# Mutations in a minibinder against a BD-FAE-like protein

The binder covers a helix and neighbouring loops on a BD-FAE-like domain-containing protein from Pseudomonadota, a surface of small nonpolar patches among polar and charged side chains. All structures and effects on binding described here come from computation, not experiment.

Target sequence: MPQDLYRNRDFIPDFDEIIAETAARSREFSRRADIRADVAYGPGPRERMDIMFPPRIAKGAPLHMFIHGGYWRSGSKEDHRLIAAPVLAAGGIAAIVTYDLMPGTRLDAIVAQVRAAARHLVAMAPDLGADATRLTASGHSAGAHLASYLAATSPQENASPDLPALKGLLLVSGIYDLTDIPDSFLKYEAKMTPAEASAWSPLTSRHLDGPRRIIMLGEMDTAPFHVQGQQFASLLKRNTPEGELRIEAGLNHLTIVLALGDPKSPAGLCLSQLVGE

Starting binder, 66 residues: MTREELIKAAEETIKEFEKQGLKSDQMYVAKEVLLEKYAKFIKNDTPQSRQMLLYMIKKSKRALKQ

The predicted pose of the binder on its target:
Amino acid sequence: MPQDLYRNRDFIPDFDEIIAETAARSREFSRRADIRADVAYGPGPRERMDIMFPPRIAKGAPLHMFIHGGYWRSGSKEDHRLIAAPVLAAGGIAAIVTYDLMPGTRLDAIVAQVRAAARHLVAMAPDLGADATRLTASGHSAGAHLASYLAATSPQENASPDLPALKGLLLVSGIYDLTDIPDSFLKYEAKMTPAEASAWSPLTSRHLDGPRRIIMLGEMDTAPFHVQGQQFASLLKRNTPEGELRIEAGLNHLTIVLALGDPKSPAGLCLSQLVGE
Amino acid sequence: MTREELIKAAEETIKEFEKQGLKSDQMYVAKEVLLEKYAKFIKNDTPQSRQMLLYMIKKSKRALKQ
């Protein structure tokens, strides 16, 4: 049997160490940051976000929401608070978003939850001192998949979803063709069905005009992430405002998250610049 | 899979795109990325370039069936 290219643990020797470092940087950042934790955006137990504020908020600050990965069946907002650092450095207010997990929650419901988080954040903007017209979003891995549907519709959706205007979208090591997931190492973990995978693949979805889109990859990401990211960037060039493809030297599927959360790295600067536009 | 076998698989897949024609944006994009990965593999045959090309052949075959 061919090696499962979606099983990142098999390609990252220090996998657990990088996960622990990401969490540790998130805890360290949390000690210095002004946080409104566990803001509910829906009735589900994981329909929560942490809102993090820069030390000095200019009137009309931009808003950024980040959606974590974990192949739709794991991950936490607390372990991803580090991503707020480049957002806050740009003067933005950051929402670190989590969501209910597969297999107990189905993929269409999770997409709806992430969309509800965006609507809730926009509704909060006056109370936050933020400018809702300066909303951007990002996501990593499965989170990039979910974030893409803040500006996309599935071909199986009957009605246009209620989506806030989005100024920019940064998709990091994302998954844009889910058709292999049901038969991957995730078969018994996420229990994604072929129908769900077909319905919720960005490469066969309609992408809405509006946001500037940046597709970011780690140089050491495995072939599914590389190929799908390149396909998605090319698809965007043909059908919407030009998608930008960035390949970050020396980074793998996990170290790209550390870089994204570092305001001084090229990836972190990319996030800061998107937020500050 | 040998270098020769991988070249044959890539070339057969490219030929199938040419035979069917490009009927969708998905097919157009799939062929474009396949050609890029094939060219990179021919120029520099590494474990990474092999992985990219093999994966892209698989995705291309799926696109060709749709």
């Amino acid at each position: 049997m061919p090696q499962d290219l979606y099983r990142n643990r098999d390609f990252i020797p220090d996998f657990d160490e990088i996960i622990a470092e990401t969490a540790a940087r998130s805890r360290e950042f949390s000690r210095r940051a002004d946080i409104r934790a566990d803001v509910a955006y829906g009735p589900g137990p994981r329909e929560r976000m942490d809102i993090m504020f820069p030390p000095r908020i200019a009137k009309g600050a931009p808003l950024h929401m980040f959606i974590h990965g974990g192949y739709w069946r794991s991950g936490s907002k607390e372990d991803h608070r580090l991503i707020a650092a480049p957002v806050l450095a740009a003067g933005g207010i950051a929402a670190i978003v989590t969501y209910d997990l597969m297999p107990g929650t189905r993929l269409d419901a999770i997409v709806a939850q992430v969309r509800a988080a965006a609507r809730h954040l926009v509704a909060m903007a006056p109370d936050l001192g933020a400018d809702a017209t300066r909303l951007t979003a990002s996501g990593h891995s499965a989170g990039a998949h979910l974030a893409s549907y803040l500006a996309a519709t599935s071909p199986q959706e009957n009605a246009s979803p209620d989506l806030p205007a989005l100024k920019g979208l940064l998709l990091v090591s994302g998954i844009y063709d889910l058709t292999d997931i049901p038969d991957s190492f995730l078969k018994y973990e996420a229990k994604m069905t072929p129908a769900e995978a077909s319905a919720w693949s960005p490469l066969t979805s309609r992408h809405l005009d509006g946001p500037r889109r940046i597709i970011m990859l780690g140089e050491m990401d495995t072939a599914p992430f590389h190929v799908q990211g390149q396909q998605f960037a090319s698809l965007l060039k043909r059908n919407t405002p030009e998608g930008e493809l960035r390949i970050e030297a020396g980074l793998n599927h996990l170290t790209i998250v550390l870089a994204l959360g570092d305001p001084k790295s090229p990836a972190g600067l990319c996030l800061s610049q998107l937020v500050g536009e | 899979m040998t270098r020769e076998e991988l070249i044959k698989a890539a070339e057969e897949t490219i030929k199938e795109f040419e035979k069917q024609g490009l009927k969708s944006d998905q097919m157009y994009v799939a062929k474009e990325v396949l050609l890029e990965k094939y060219a990179k593999f021919i120029k520099n045959d590494t474990p990474q370039s092999r992985q990219m090309l093999l994966y892209m052949i698989k995705k291309s075959k799926r696109a060709l069936k749709q």

The binder's helix 2 lies along the target helix from Q230 to N239. Its helix 3 covers target A223 to V227 and reaches the acidic loop residues D177 and D180. Each design mutates the best binder so far, called the baseline, and is compared with it.

## Q26H

Q26H leaves the predicted hold on the target looser. In helix 2, glutamine hydrogen-bonds to the backbone of target L203, whereas histidine rests against T204, and binder V29 loses contact with target Q231. The rigid ring may fit poorly beside this loop. The starting binder remains the baseline.

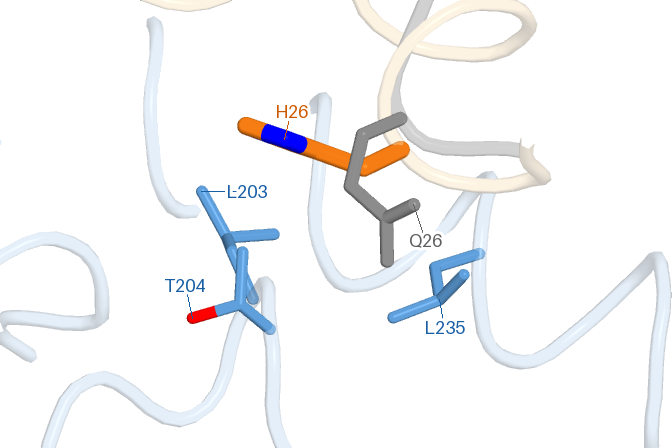
Q26H near target L203, T204 and L235, with the old side chain gray, the new one orange and target residues blue. In every panel, a dashed line is a polar contact in that particular model; the discussion ignores those that don't recur across predictions.

## E36Y

According to the prediction, E36Y makes the binder better at holding the target. This helix 2 glutamate only grazes target Q230, while tyrosine lies against it. The added contact or the removal of a negative charge may be responsible, outweighing contacts lost by binder Y55, M56 and R62. E36Y is carried forward.

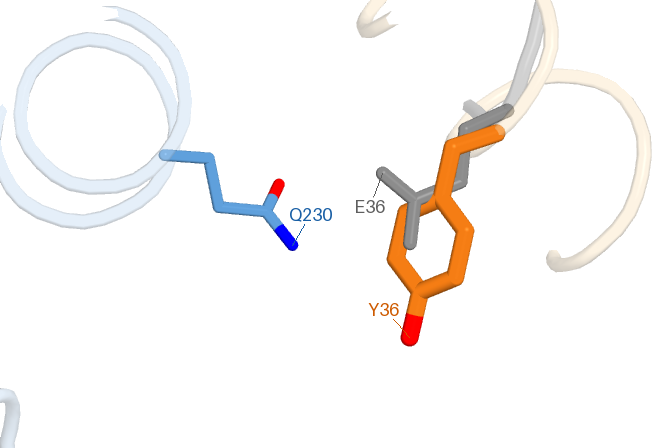
E36Y beside target Q230.

## Y55F

With Y55F, the binder is expected to bind far less avidly. In helix 3, tyrosine covers target A223, P224 and V227 and hydrogen-bonds to Q228. The variant cannot be placed on the target with confidence. Since only the hydroxyl is removed, this site probably needs a polar tip on the ring. Y55 stays.

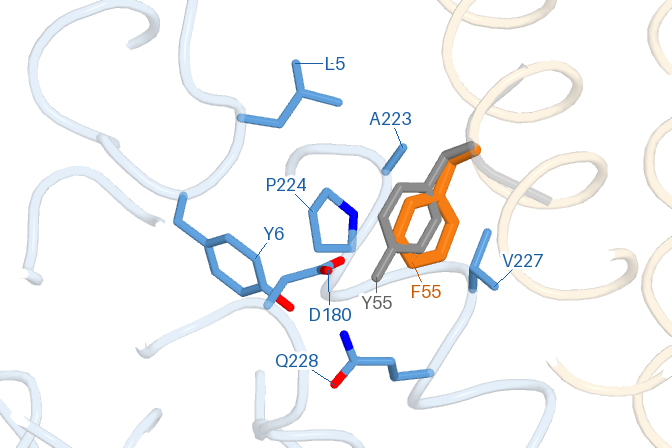
Y55F, laid onto the earlier pose, among target Y6, A223, P224, V227 and Q228.

## Y36H

Y36H neither raises nor lowers the predicted affinity appreciably. Histidine makes only glancing contact with target Q230, so the tyrosine's packing appears dispensable, and the earlier gain may owe more to losing the glutamate. The baseline keeps Y36.

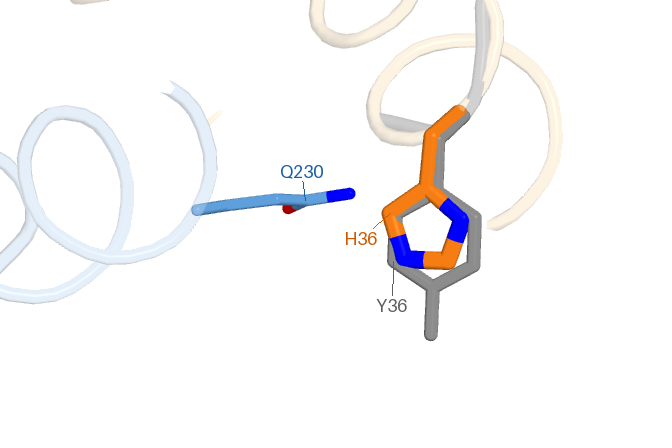
Y36H beside target Q230.

## K37F

Under K37F, the modelled interface becomes stronger. The helix 2 lysine hydrogen-bonds to target Q230, while phenylalanine lies across H226, V227 and Q230, probably shielding nonpolar surface from water. Binder Y36 and Y55 gain hydrogen bonds to target Q230 and Y6, respectively, and binder M56 regains contact with target Q231. K37F joins the baseline.

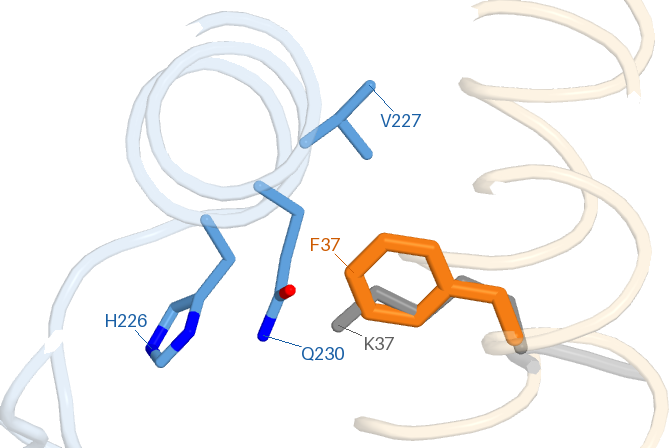
K37F with target H226, V227 and Q230.

## V33I+K59G

For V33I+K59G, computed binding goes down sharply. In helix 2, isoleucine touches target Q230 and Q231 just as valine does. In helix 3, glycine gives up the lysine's salt bridges to target D177 and D180 and makes no lasting contact. Glycine may destabilize the helix, or isoleucine may crowd the interface, but the effects cannot be separated. Neither mutation is kept.

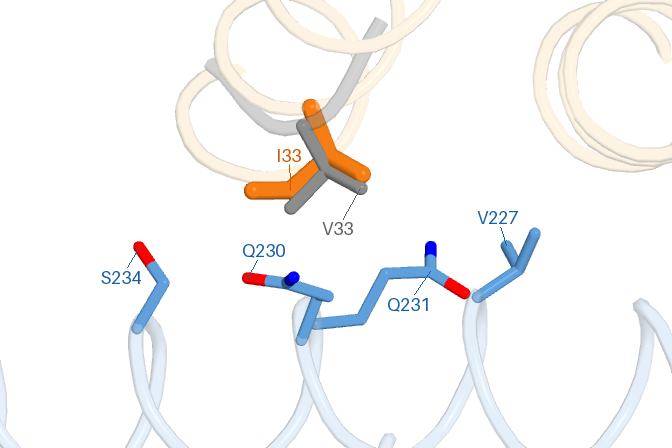
V33I near target V227, Q230, Q231 and S234.

## E32D+Y36E

E32D+Y36E loosens the predicted hold on the target. In helix 2, the shorter aspartate loses the hydrogen bond to target S234, and glutamate at 36 gives up both the packing and the hydrogen bond with Q230. Binder Y55 and M56 also lose contacts. Undoing the favorable E36Y is a plausible cause, though this pair does not isolate it. The baseline stands.

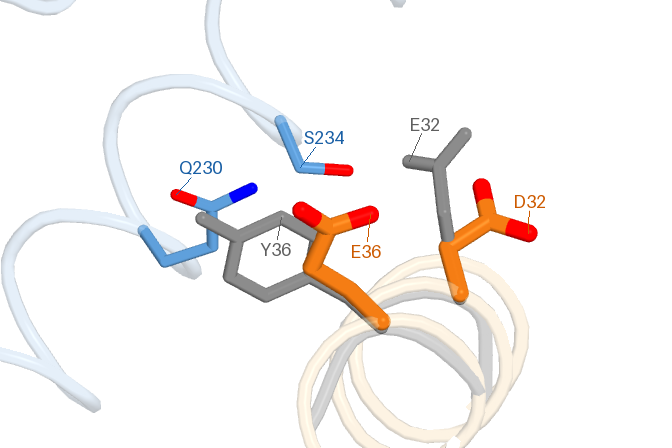
E32D+Y36E with target Q230 and S234.

## E32K+Y55V

The prediction is that E32K+Y55V makes the binder much worse at holding the target. No reliable binding arrangement emerges. Lysine reverses the charge of a residue that hydrogen-bonds to target S234. Valine removes both the ring covering target A223, P224 and V227 and the hydroxyl bonded to Y6 and Q228. Given Y55F, losing the tyrosine could suffice, but E32K may contribute. Both are discarded.

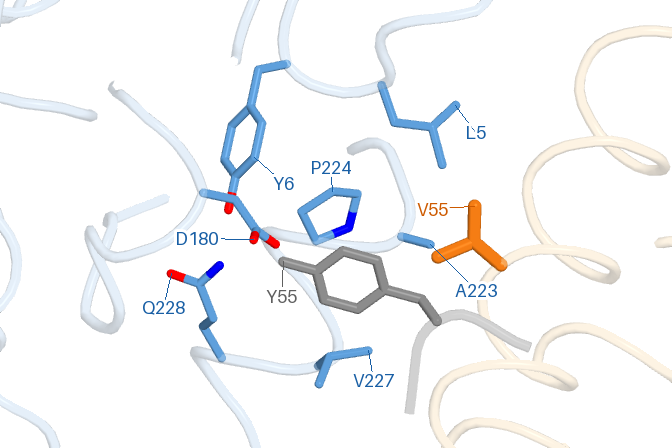
Y55V among target Y6, A223, P224, V227 and Q228.

## M56Q+K59S

With M56Q+K59S, the model suggests that the binder binds more avidly. In helix 3, glutamine keeps the methionine's contact with target V227 and hydrogen-bonds to Q231. Serine gives up the salt bridges to target D177 and D180 and also bonds to Q231. Binder Y55 gains a bond to target D180 and binder Q26 touches target T204, while binder Q51 loses a bond to the backbone of target A223.

The Q231 amide can both donate and accept hydrogen bonds, so polar partners may suit it, although neither mutation can be credited alone. Losing the K59 salt bridges is tolerable here, which suggests that it does not by itself explain V33I+K59G. Both mutations enter the baseline.

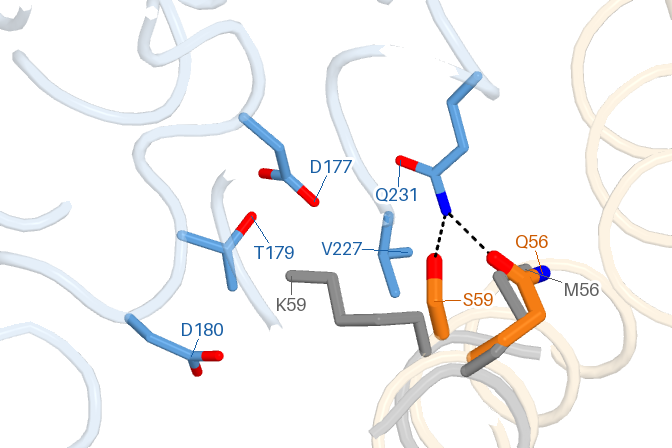
M56Q+K59S with target D177, T179, D180, V227 and Q231.

## F37M

F37M leaves the predicted affinity about level with the baseline. Methionine still covers target V227 and Q230 but no longer meets H226, and binder M52 gains contact with target V227. A flexible nonpolar side chain seems able to replace the ring. F37 is retained.

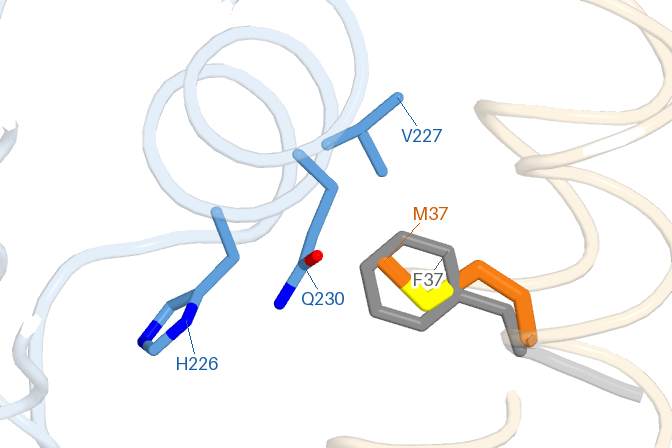
F37M with target H226, V227 and Q230.

## Y28A

Under Y28A, the modelled interface is neither clearly stronger nor weaker. The helix 2 tyrosine rests on target R238, which alanine scarcely reaches, so this contact appears to contribute little. The baseline is unchanged.

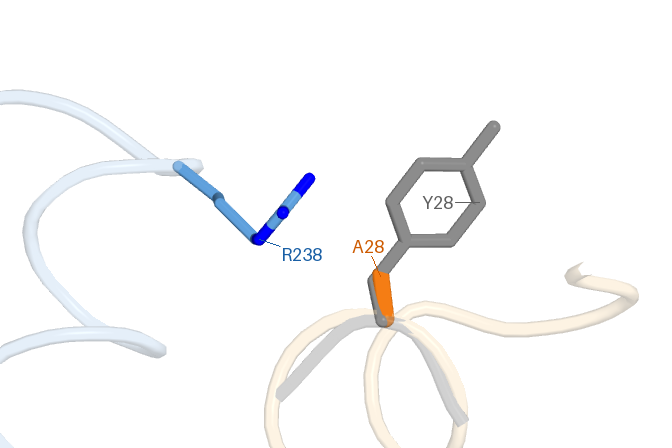
Y28A beside target R238.

## M52I

With M52I, computed binding stays put. Both side chains contact target A223 and H226 from helix 3, suggesting that this patch accepts either nonpolar shape. Binder Q51 regains its bond to the target backbone, while binder Y36 and Y55 lose theirs to target Q230 and Q228. M52 stays.

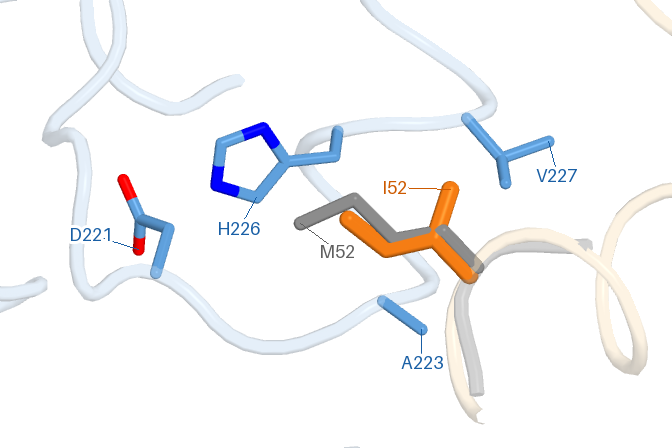
M52I near target D221, A223, H226 and V227.

## F37H

F37H leaves the predicted hold looser. Histidine touches target V227 and hydrogen-bonds to Q230, but lacks the phenylalanine's packing on H226 and Q230. Binder Y36 and Y55 lose hydrogen bonds, while Q51, M52 and R62 gain contacts. Taken with lysine and methionine at this position, the result suggests that nonpolar coverage is worth more than a hydrogen bond. F37 remains.

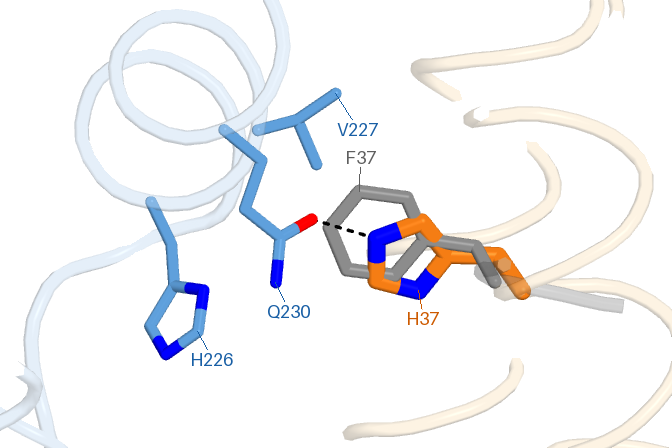
F37H with target H226, V227 and Q230.

## D25Y

According to the prediction, D25Y makes the binder far worse at holding the target. This helix 2 aspartate forms a salt bridge with target R238 and a hydrogen bond with N239. Tyrosine instead lies against L235 and R238 and bonds to the backbone of S234. These contacts apparently cannot replace the charge pairing, and the bulk may disturb binder Q26, which loses contact with target T204. D25 is kept.

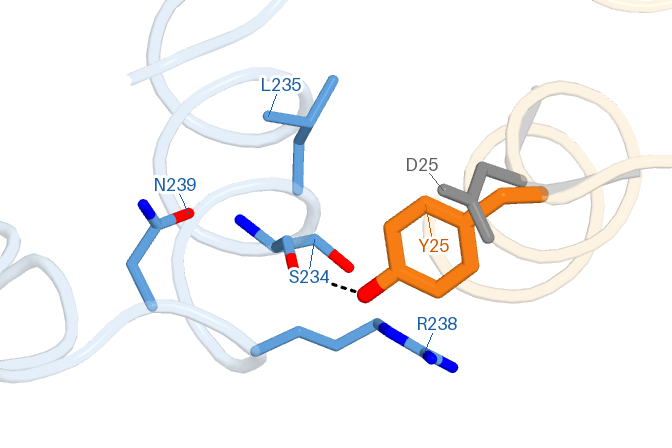
D25Y with target S234, L235, R238 and N239.

## Q26T

With Q26T, the binder is expected to bind much as before. Threonine keeps neither the bond to the backbone of target L203 nor the contact with T204. The cost of Q26H therefore probably reflects the histidine itself more than the lost bond. The baseline keeps Q26.

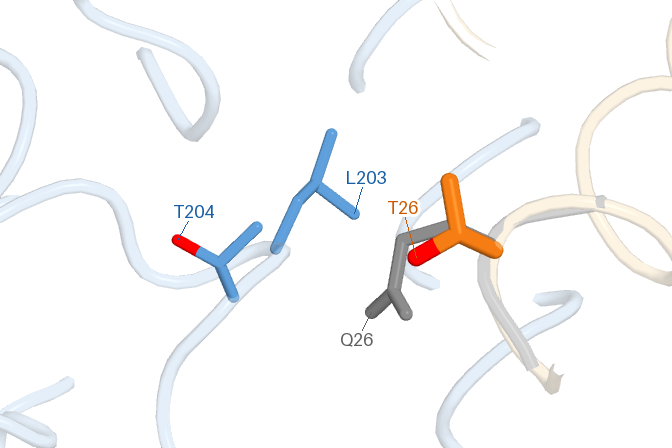
Q26T near target L203 and T204.

## E32D+M52I

E32D+M52I has little effect on the predicted affinity. Aspartate keeps the hydrogen bond to target S234 but lacks the salt bridge that the baseline glutamate makes with K237. Isoleucine again contacts target A223 and H226. Since M52I alone is neutral, E32D seems tolerated too, pointing to Y36E as the likelier liability in E32D+Y36E. Neither mutation is adopted.

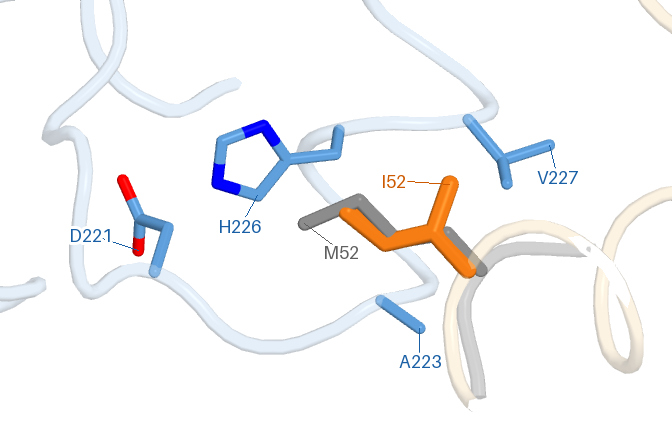
M52I near target D221, A223, H226 and V227.

## R62T

Under R62T, the modelled interface becomes much weaker. Arginine, near the end of helix 3, forms a salt bridge with target D180, whereas the short, neutral threonine makes no stable contact. The binder shifts on the target, and its Y36 loses the hydrogen bond to target Q230. The salt bridge probably helps hold this end in position. R62 stays.

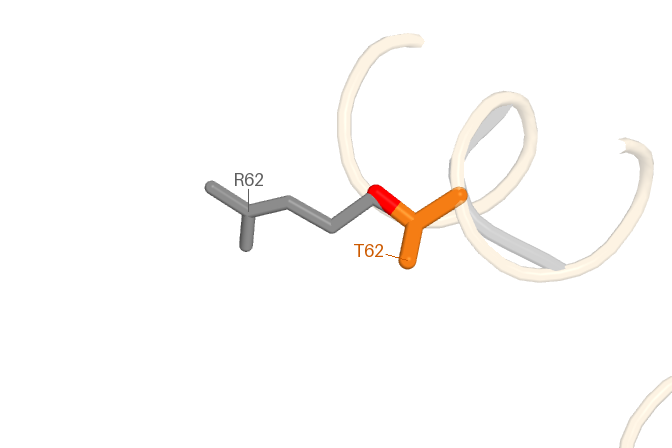
R62T, with the old binder laid onto the new pose and no target residue close enough to be drawn.

## The final design and what the target favors

The best design carries E36Y+K37F+M56Q+K59S. It is predicted to bind far better than the starting binder, and its interface is modelled with confidence.

Final binder: MTREELIKAAEETIKEFEKQGLKSDQMYVAKEVLLYFYAKFIKNDTPQSRQMLLYQIKSSKRALKQ

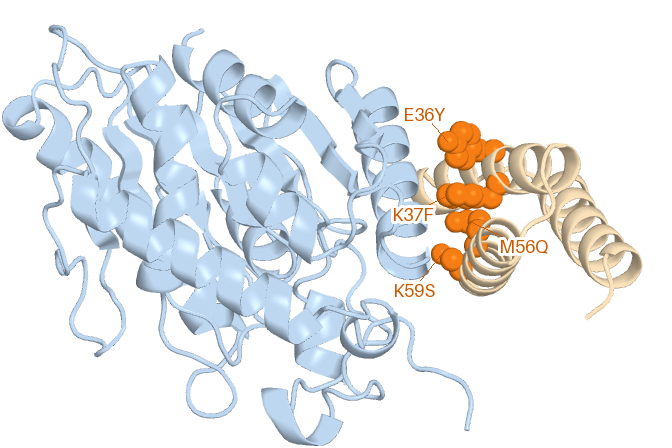
The final complex, with the target pale blue, the binder pale orange and side chains that differ from the start as orange spheres.

The predictions favor a central tyrosine at binder position 55, with its ring over target A223, P224 and V227 and its hydroxyl among Y6, D180 and Q228. They also favor a complementary charge at each end of the interface: binder D25 against target R238, and binder R62 against target D180.

Between these, binder position 37 does best with a large nonpolar side chain, phenylalanine or methionine, over target V227 and Q230. Position 36 prefers tyrosine or histidine to glutamate. Binder Q56 and S59 are favored as a pair of hydrogen-bond partners for target Q231. There is latitude for threonine at binder position 26, alanine at 28, aspartate at 32 and isoleucine at 52.

The predictions argue against removing the Y55 hydroxyl, giving up either flanking charge, placing lysine or histidine at 37, placing histidine at 26, and combining isoleucine at 33 with glycine at 59.